# Side-chain swaps in a minibinder against heptosyltransferase 1

Target, lipopolysaccharide heptosyltransferase 1 from Pasteurellaceae (possibly a single domain): MIFFHSTTRDEKHWLEQEWKNLIEKMTALSVQIRLPWGNEKEKARAERLAQGKANVVVLPHLSLTDLAQQIAASQAVVSVDTGLAHLTAALDKPNITLYGATDPKLIGCYGKNQQYLFASNMAEISAEQVFSMLESRLNCCQ

Starting 72-residue minibinder: ANLLRRALKRMLEWFARRYGRKRYAAEIRAATSAKSLYDILEELEEETEDIDDDFDLEFFIRLLREVEEEEA

The two are predicted to dock like this:
Amino acid sequence: MIFFHSTTRDEKHWLEQEWKNLIEKMTALSVQIRLPWGNEKEKARAERLAQGKANVVVLPHLSLTDLAQQIAASQAVVSVDTGLAHLTAALDKPNITLYGATDPKLIGCYGKNQQYLFASNMAEISAEQVFSMLESRLNCCQ
Amino acid sequence: ANLLRRALKRMLEWFARRYGRKRYAAEIRAATSAKSLYDILEELEEETEDIDDDFDLEFFIRLLREVEEEEA
Repeated sequence: MIFFHSTTRDEKHWLEQEWKNLIEKMTALSVQIRLPWGNEKEKARAERLAQGKANVVVLPHLSLTDLAQQIAASQAVVSVDTGLAHLTAALDKPNITLYGATDPKLIGCYGKNQQYLFASNMAEISAEQVFSMLESRLNCCQ
Repeated sequence: ANLLRRALKRMLEWFARRYGRKRYAAEIRAATSAKSLYDILEELEEETEDIDDDFDLEFFIRLLREVEEEEA
């Protein structure tokens, strides 16, 4: 799994506590979670999310070519509204994209295997909702 | 491996359709170089007055640069 946790505007970010809650739930599935980053702020966030979690790996700094390889090799992606969500869609990988400050009907990913959660505010999207969708997707592939 | 170039072309086609510019789709599909895709992106940006910051144009530019480096 890859979690794209960082994006351009602050209001497009999912609550860091909700990312932590989702990681806790994912432990039950025995799935490795990989966290990419592009700058020091994003690296620091990734390190906070990975703290104390054996199933979470902060990736080294990757080129977009290397990151595309990581996406292509992954089972699925959870993403905020970022260019990496669109890259994931273009690579035909299962993806759940979270929209709280933007309208997914206007800016959402094209392609198959794309799902999303939309609320009027990112704080209204819970880790429980995301985990429920992921569990359904992962069981379907089994 | 042209994985990134193929993804970039699909993303650029989706961008063109999102802003009502689907006449570029054939030109995008025919493009064989990062330079051709740069030219198309510049034309799309100039013709599209309502590109919002949420689209992350800087990300497309980074993708184009990486594809160009792979082609060099």

The site on the target comprised a largely nonpolar helical surface (L64, T65, A68, G83, L84, H86, L87, A89, A90 and L91), a neighboring stretch including L106, I107, Y110 and G111, and the charged residues R9, K12 and D92. The binder met it with helices 1 and 4 and the loop carrying its D54. All structures and effects on binding described here were computed rather than measured, and may be mistaken.

Each variant was compared with the parent sequence, the best design up to that point. Swaps always refer to the binder.

## F59R+L63G+E70Q

In helix 4, F59 lay against target L64, G83, L84 and L87, L63 touched L64, and E70 hydrogen-bonded to T65. Together these swaps were predicted to leave binding about the same, and were not kept. R59 still reached L64 and L84, G63 only grazed L64, and Q70 preserved the hydrogen bond. Arginine's long aliphatic stem may have partly replaced the ring.

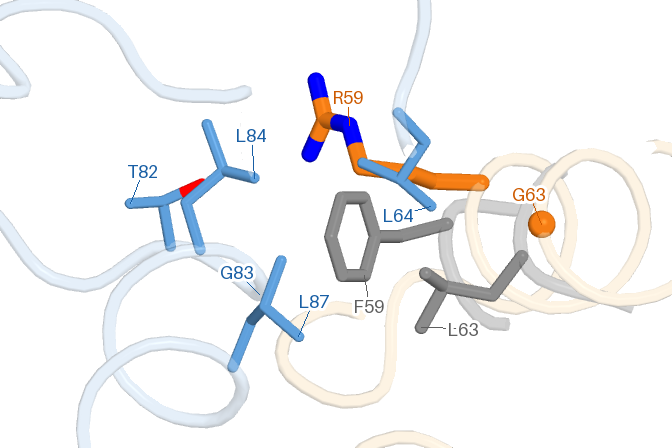
F59R and L63G near target L64, G83, L84 and L87, with old side chains in gray, new ones in orange and target residues in blue. These views use one predicted model apiece and draw its polar contacts as dashes; the text goes by what most predictions agree on, which may be fewer bonds.

## L4Q+R62Y+E70A

L4 in helix 1 and E70 in helix 4 both contacted target T65, while R62 rested on L64. This variant was expected to be a much weaker binder. It could not be placed reliably on the target. Losing a nonpolar side chain and a hydrogen bond around T65 may have mattered, but no swap was isolated.

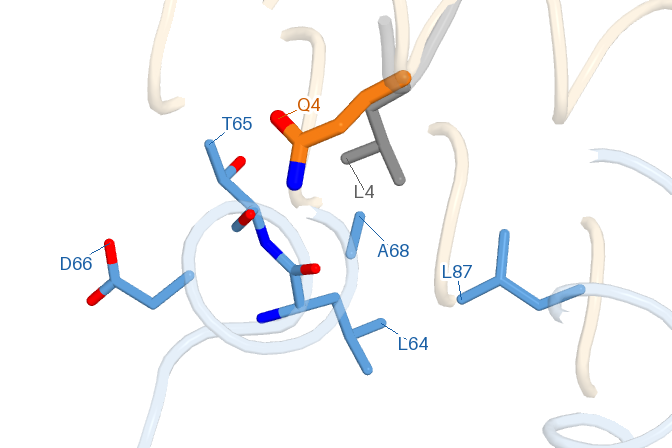
L4Q, overlaid on the parent's pose, near target L64, T65, A68 and L87.

## F55Y

The binder's loop residue F55 had no persistent contact with the target. Tyrosine was predicted to bind better, and this variant became the parent sequence. Y55 settled against target I107. The added hydroxyl may have suited a partly exposed position, helping the ring sit against that nonpolar side chain.

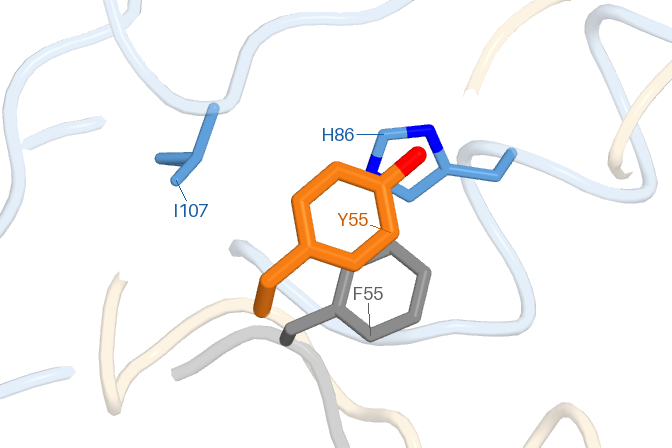
F55Y beside target H86 and I107.

## R18H

R18, in helix 1, hydrogen-bonded to the backbone of target L106 and G108 and lay against L106, I107 and Y110. Histidine was expected to make little difference, and the parent sequence stood. H18 retained the L106 bond and formed one to Y110, which plausibly offset its lost contacts with I107 and G108.

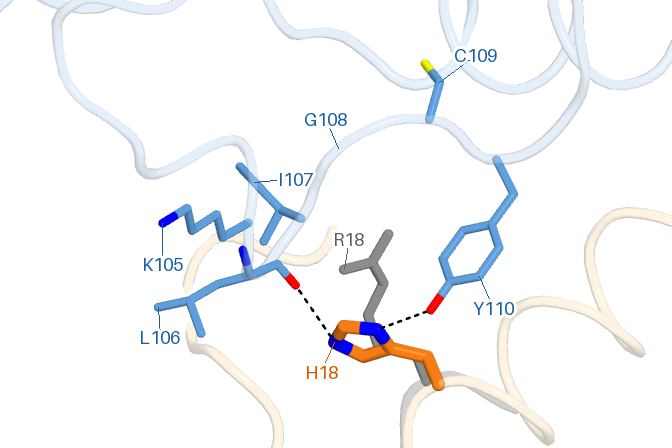
R18H with target L106, I107, G108 and Y110.

## L3Y+A7R+R10K

Along helix 1, L3 touched target Q69 and L91, A7 touched L91, and R10 bonded to the A90 backbone and formed a salt bridge with D92. The calculation strongly disfavored the combination. No dependable complex emerged. A long, charged arginine may have fitted poorly against L91, although the other swaps could also have been responsible.

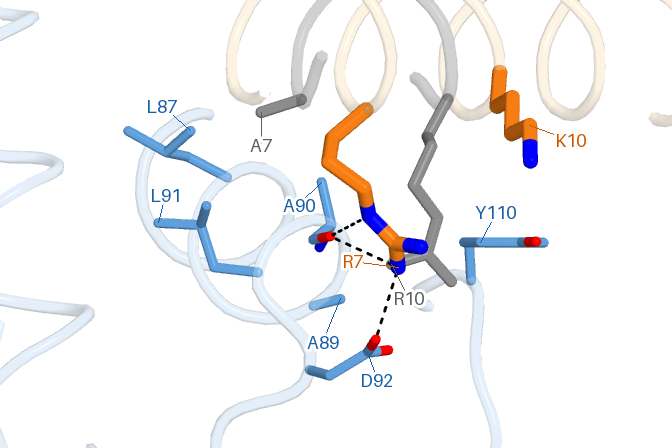
A7R and R10K near target A90, L91 and D92.

## M11L+Y55R

M11 in helix 1 nestled against target H86, L87 and A90, and Y55 in the loop met I107. These swaps were expected to reduce affinity sharply. The binder's position became uncertain, leaving open whether leucine's branching or the loss of the loop's aromatic ring was the cause.

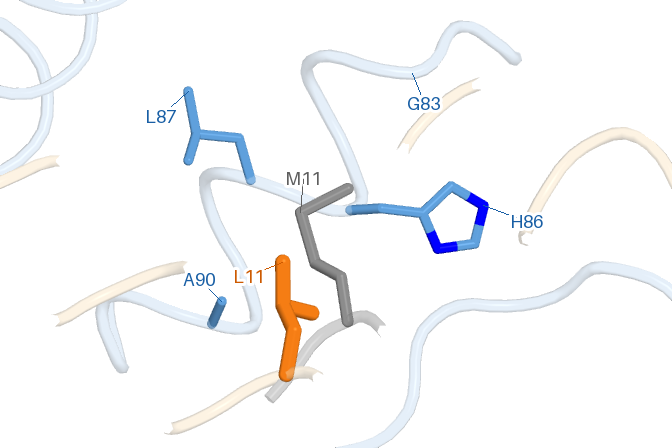
M11L near target H86, L87 and A90.

## R18H+L37M+F60Y

R18 lay along target L106 to Y110, whereas L37 in helix 3 and F60 in helix 4 made no lasting target contact. Expected to be a stronger binder, this variant became the parent sequence. H18 again bonded to L106 and Y110, Y60 brushed H86, and M37 stayed off the interface. The binder's D54 also gained contact with target I107 and fitted more closely against K12. Since R18H alone had been neutral, the gain probably required one or both of the other swaps.

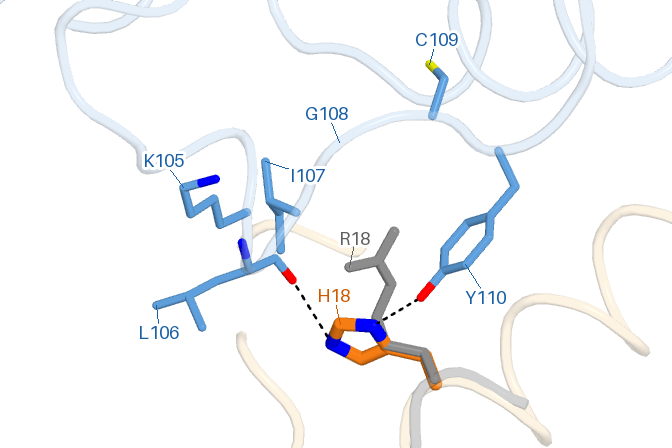
R18H alongside target L106, I107 and Y110.

## L4W

L4 now sat among target L64, T65 and L87. Tryptophan was expected to hurt considerably. W4 reached only T65, and the binder's L3 and H18 lost their packing against target Q69 and Y110, respectively. The indole was probably too large for the space leucine had occupied.

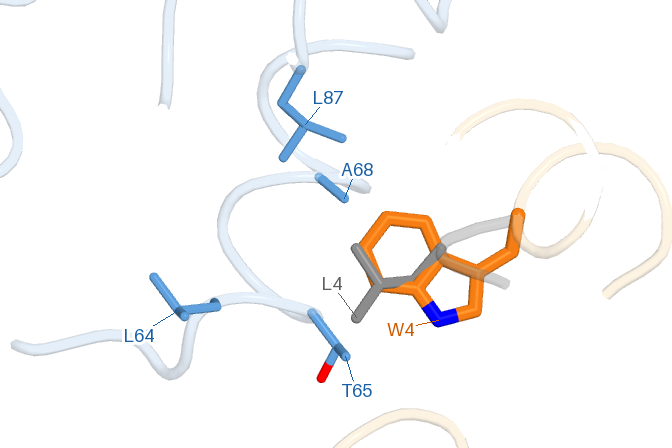
L4W among target L64, T65, A68 and L87.

## A7N

The methyl group of A7 faced target A90 and L91. With asparagine there, the design was predicted to bind far worse. No trustworthy binding mode was found. A larger, polar amide would likely have been crowded on this nonpolar surface and short of hydrogen-bond partners.

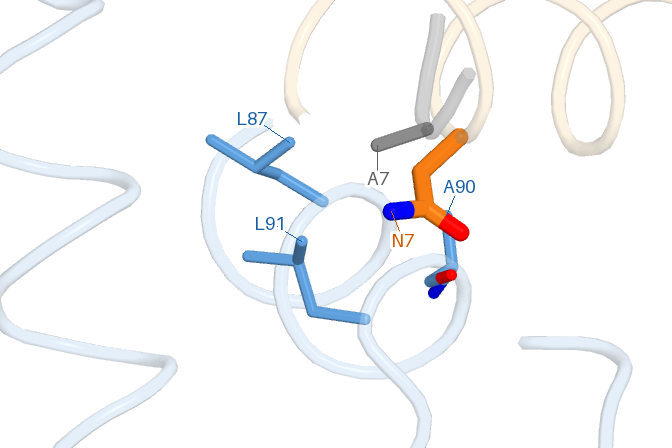
A7N, superimposed on the parent's pose, near target L87, A90 and L91.

## F59Q+E66L

F59 covered target L64, G83 and L84, while E66, also in helix 4, hydrogen-bonded to S63, T65 and the backbone of L64 and T65. The pair was strongly disfavored by the calculation. The variant had no well-defined placement. Leucine could not have made glutamate's hydrogen bonds, and arginine had earlier been tolerated at position 59, so E66L was a plausible but unproven cause.

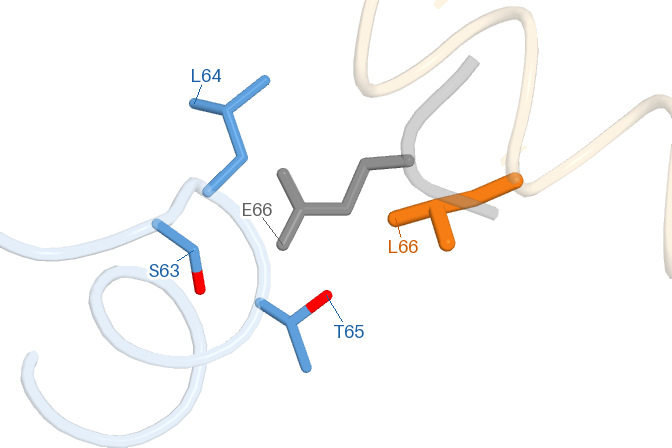
E66L beside target S63, L64 and T65.

## A1S+L63M

The N-terminal A1 grazed target T65, and L63 leaned on L64. These swaps were expected to enhance affinity, and both entered the parent sequence. S1 made no stable target contact, and M63 still met L64. Flexible methionine may have fitted more comfortably, but the contacts did not explain the gain.

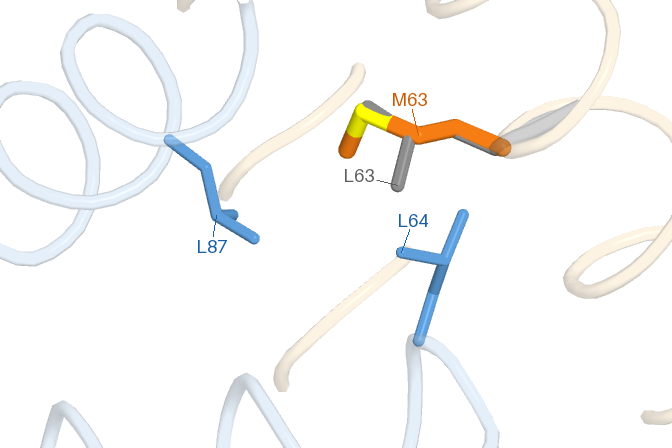
L63M near target L64 and L87.

## A7S+Y60R+M63Q

A7 touched target L91, Y60 skimmed H86, and M63 contacted L64. A much weaker binder was expected from this combination. Its arrangement on the target remained unresolved. All three swaps added polarity near a mostly nonpolar surface, perhaps making it costlier to exclude water, but their effects could not be separated.

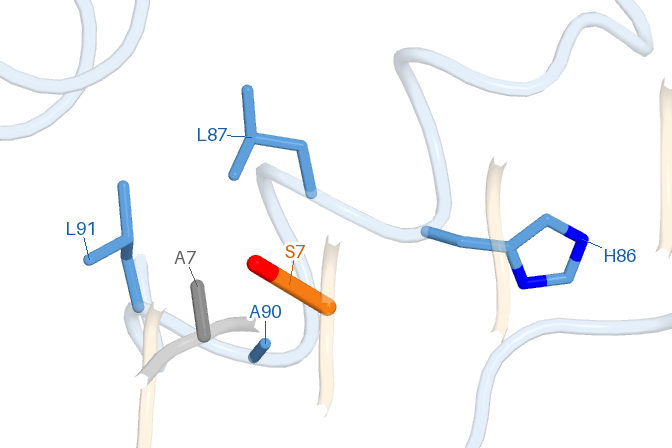
A7S near target L87, A90 and L91.

## M11F

M11 spanned target H86, L87 and A90. Phenylalanine was predicted to bind much worse. F11 retained only H86, and the binder's neighboring W14 lost target A89, A90 and G111. The rigid ring apparently could not follow the surface as methionine did, and disturbed the next turn of the helix.

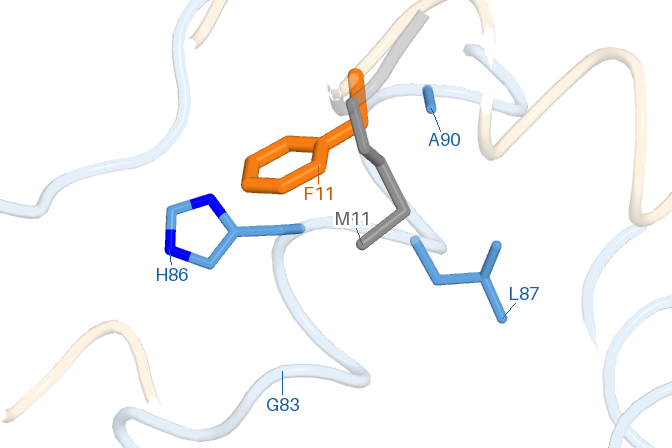
M11F against target H86, L87 and A90.

## L4Y+W14L

L4 contacted target L64, T65 and L87, while W14, farther along helix 1, covered A89, A90, Y110 and G111. Changing both was expected to hurt badly. Y4 missed L87, L14 made only glancing contact with Y110, and the binder's R10 lost its bonds to target A90 and D92. Too much bulk at position 4 and too little at 14 may both have contributed.

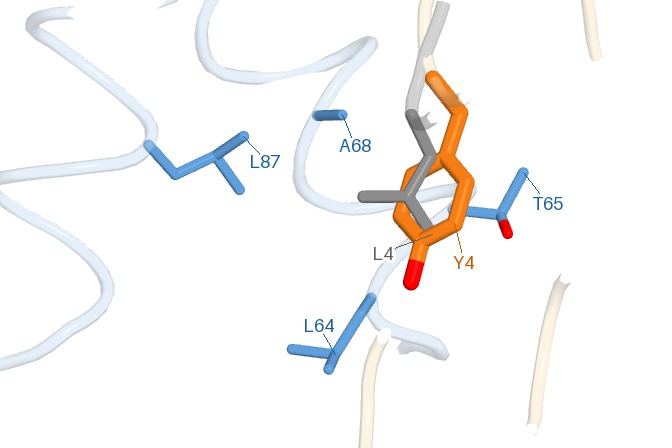
L4Y near target L64, T65 and L87.

## W14Y

W14 bridged target A89 and A90 on a helix and Y110 and G111 in a loop. The swap to tyrosine was expected to reduce affinity greatly. Y14 kept only Y110, while the binder's R10 lost its salt bridge to target D92 and H18 lost Y110. A single ring was probably too narrow to replace the indole.

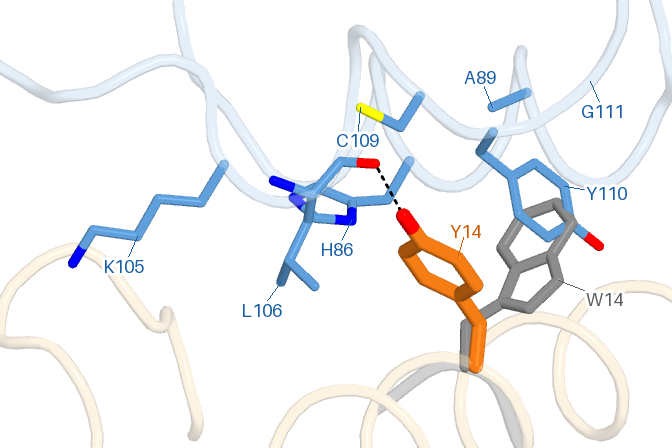
W14Y near target A89, Y110 and G111.

## F59Y

The F59 ring lay over target L64, G83 and L84. The calculation heavily disfavored adding a hydroxyl. Y59 held only L64 and the binder shifted, gaining some contacts, including a hydrogen bond from Y55 to target D81, while losing others along helix 1. The rigid ring may have forced its hydroxyl into a tight space, whereas the flexible arginine tried earlier could have bent away.

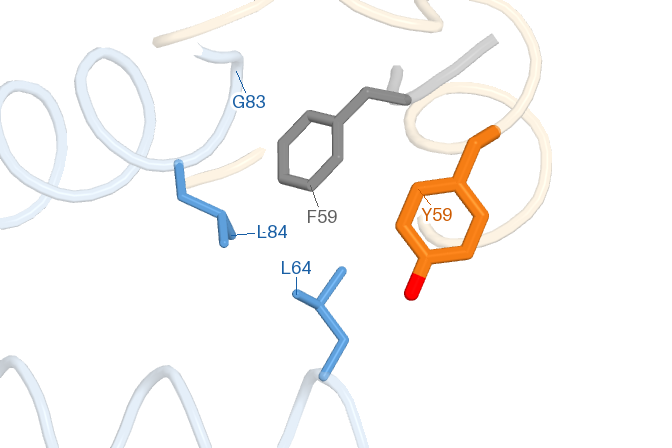
F59Y beside target L64, G83 and L84.

## R10F+Y55E

R10 bonded to target A90 and D92, and Y55 by now paired its I107 contact with a hydrogen bond to the L106 backbone. This variant was predicted to bind worse. F10 lay against A90 and Y110, while E55 hydrogen-bonded to target T8 and formed salt bridges with R9 and K12. The binder moved, and W14 lost target A89, A90 and G111. The new charge pairs seemingly did not repay those losses.

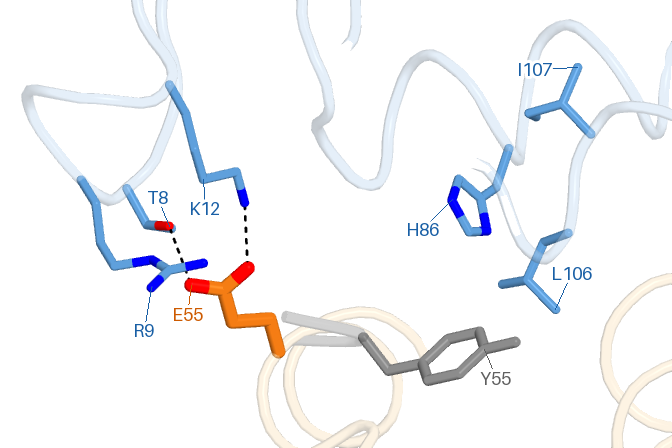
Y55E with target T8, R9, K12, L106 and I107.

## W14V

The broad W14 side chain rested on target A89, A90, Y110 and G111. Valine was expected to give a weaker binder. V14 touched only Y110, and the salt bridge from the binder's R10 to target D92 again disappeared. Lost coverage was the likely reason, though the contacts did not explain why valine cost less than tyrosine.

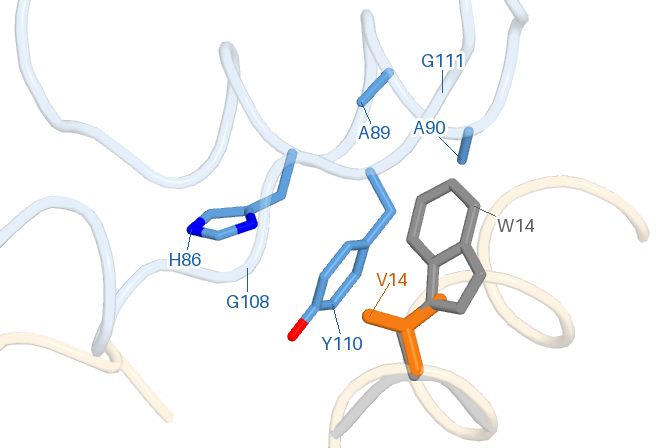
W14V near target A89, A90, Y110 and G111.

## R62T

R62 in helix 4 lay against target L64. Threonine was predicted to bind about equally well and was not adopted. T62 preserved the contact, suggesting that neither arginine's length nor its charge was needed.

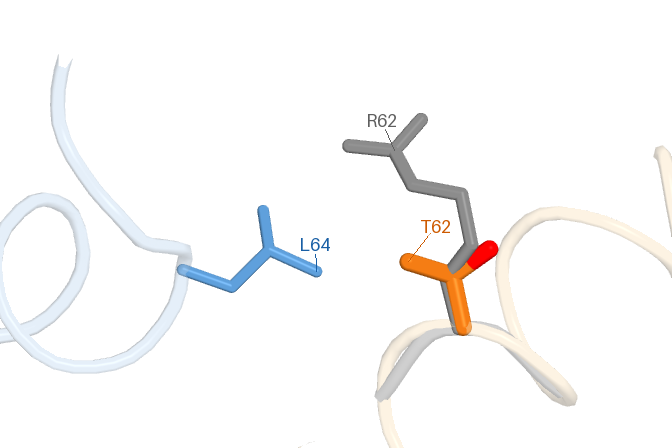
R62T beside target L64.

## The combined swaps and the target's preferences

The best design carried A1S+R18H+L37M+F55Y+F60Y+L63M. It was predicted to bind far better than the starting design, and its modelled interface was well defined.

Final sequence: SNLLRRALKRMLEWFARHYGRKRYAAEIRAATSAKSMYDILEELEEETEDIDDDYDLEFYIRMLREVEEEEA

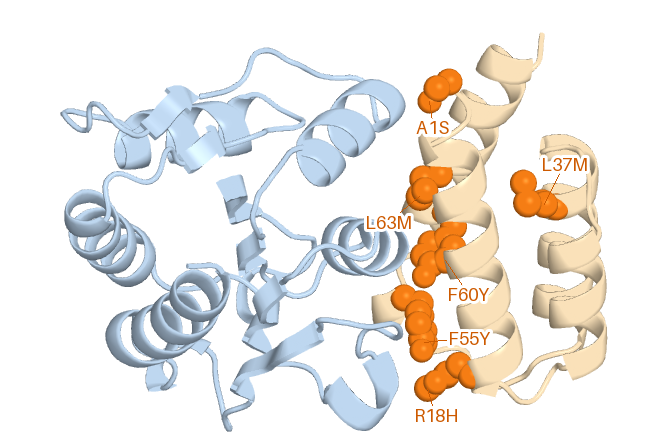
The final complex, with the target in pale blue, the binder in pale orange and side chains that differ from the start as orange spheres.

The predictions favored a closely fitted, nonpolar face on binder helix 1: leucine at position 4 against target L64, T65 and L87, small alanine at 7 against L91, flexible methionine at 11 over H86, L87 and A90, and tryptophan at 14 reaching from A89 to G111. They disfavored large rings at 4 and 11, asparagine at 7 and smaller side chains at 14.

In the binder's loop, tyrosine was preferred to phenylalanine at 55, beside target I107. In helix 4, phenylalanine was preferred to tyrosine at 59, over target G83 and L84. Positions 18 and 62 tolerated the alternatives tried singly, while methionine at 37 and 63 and tyrosine at 60 were favored only as parts of combinations.

The modelled polar anchors were binder R10 with target A90 and D92, D54 with R9 and K12, and E66 with S63 to T65, although none was tested alone. Overall, the predictions favored keeping these anchors and the nonpolar fit between them, and avoiding swaps that gained new polar contacts at the cost of displacing helix 1.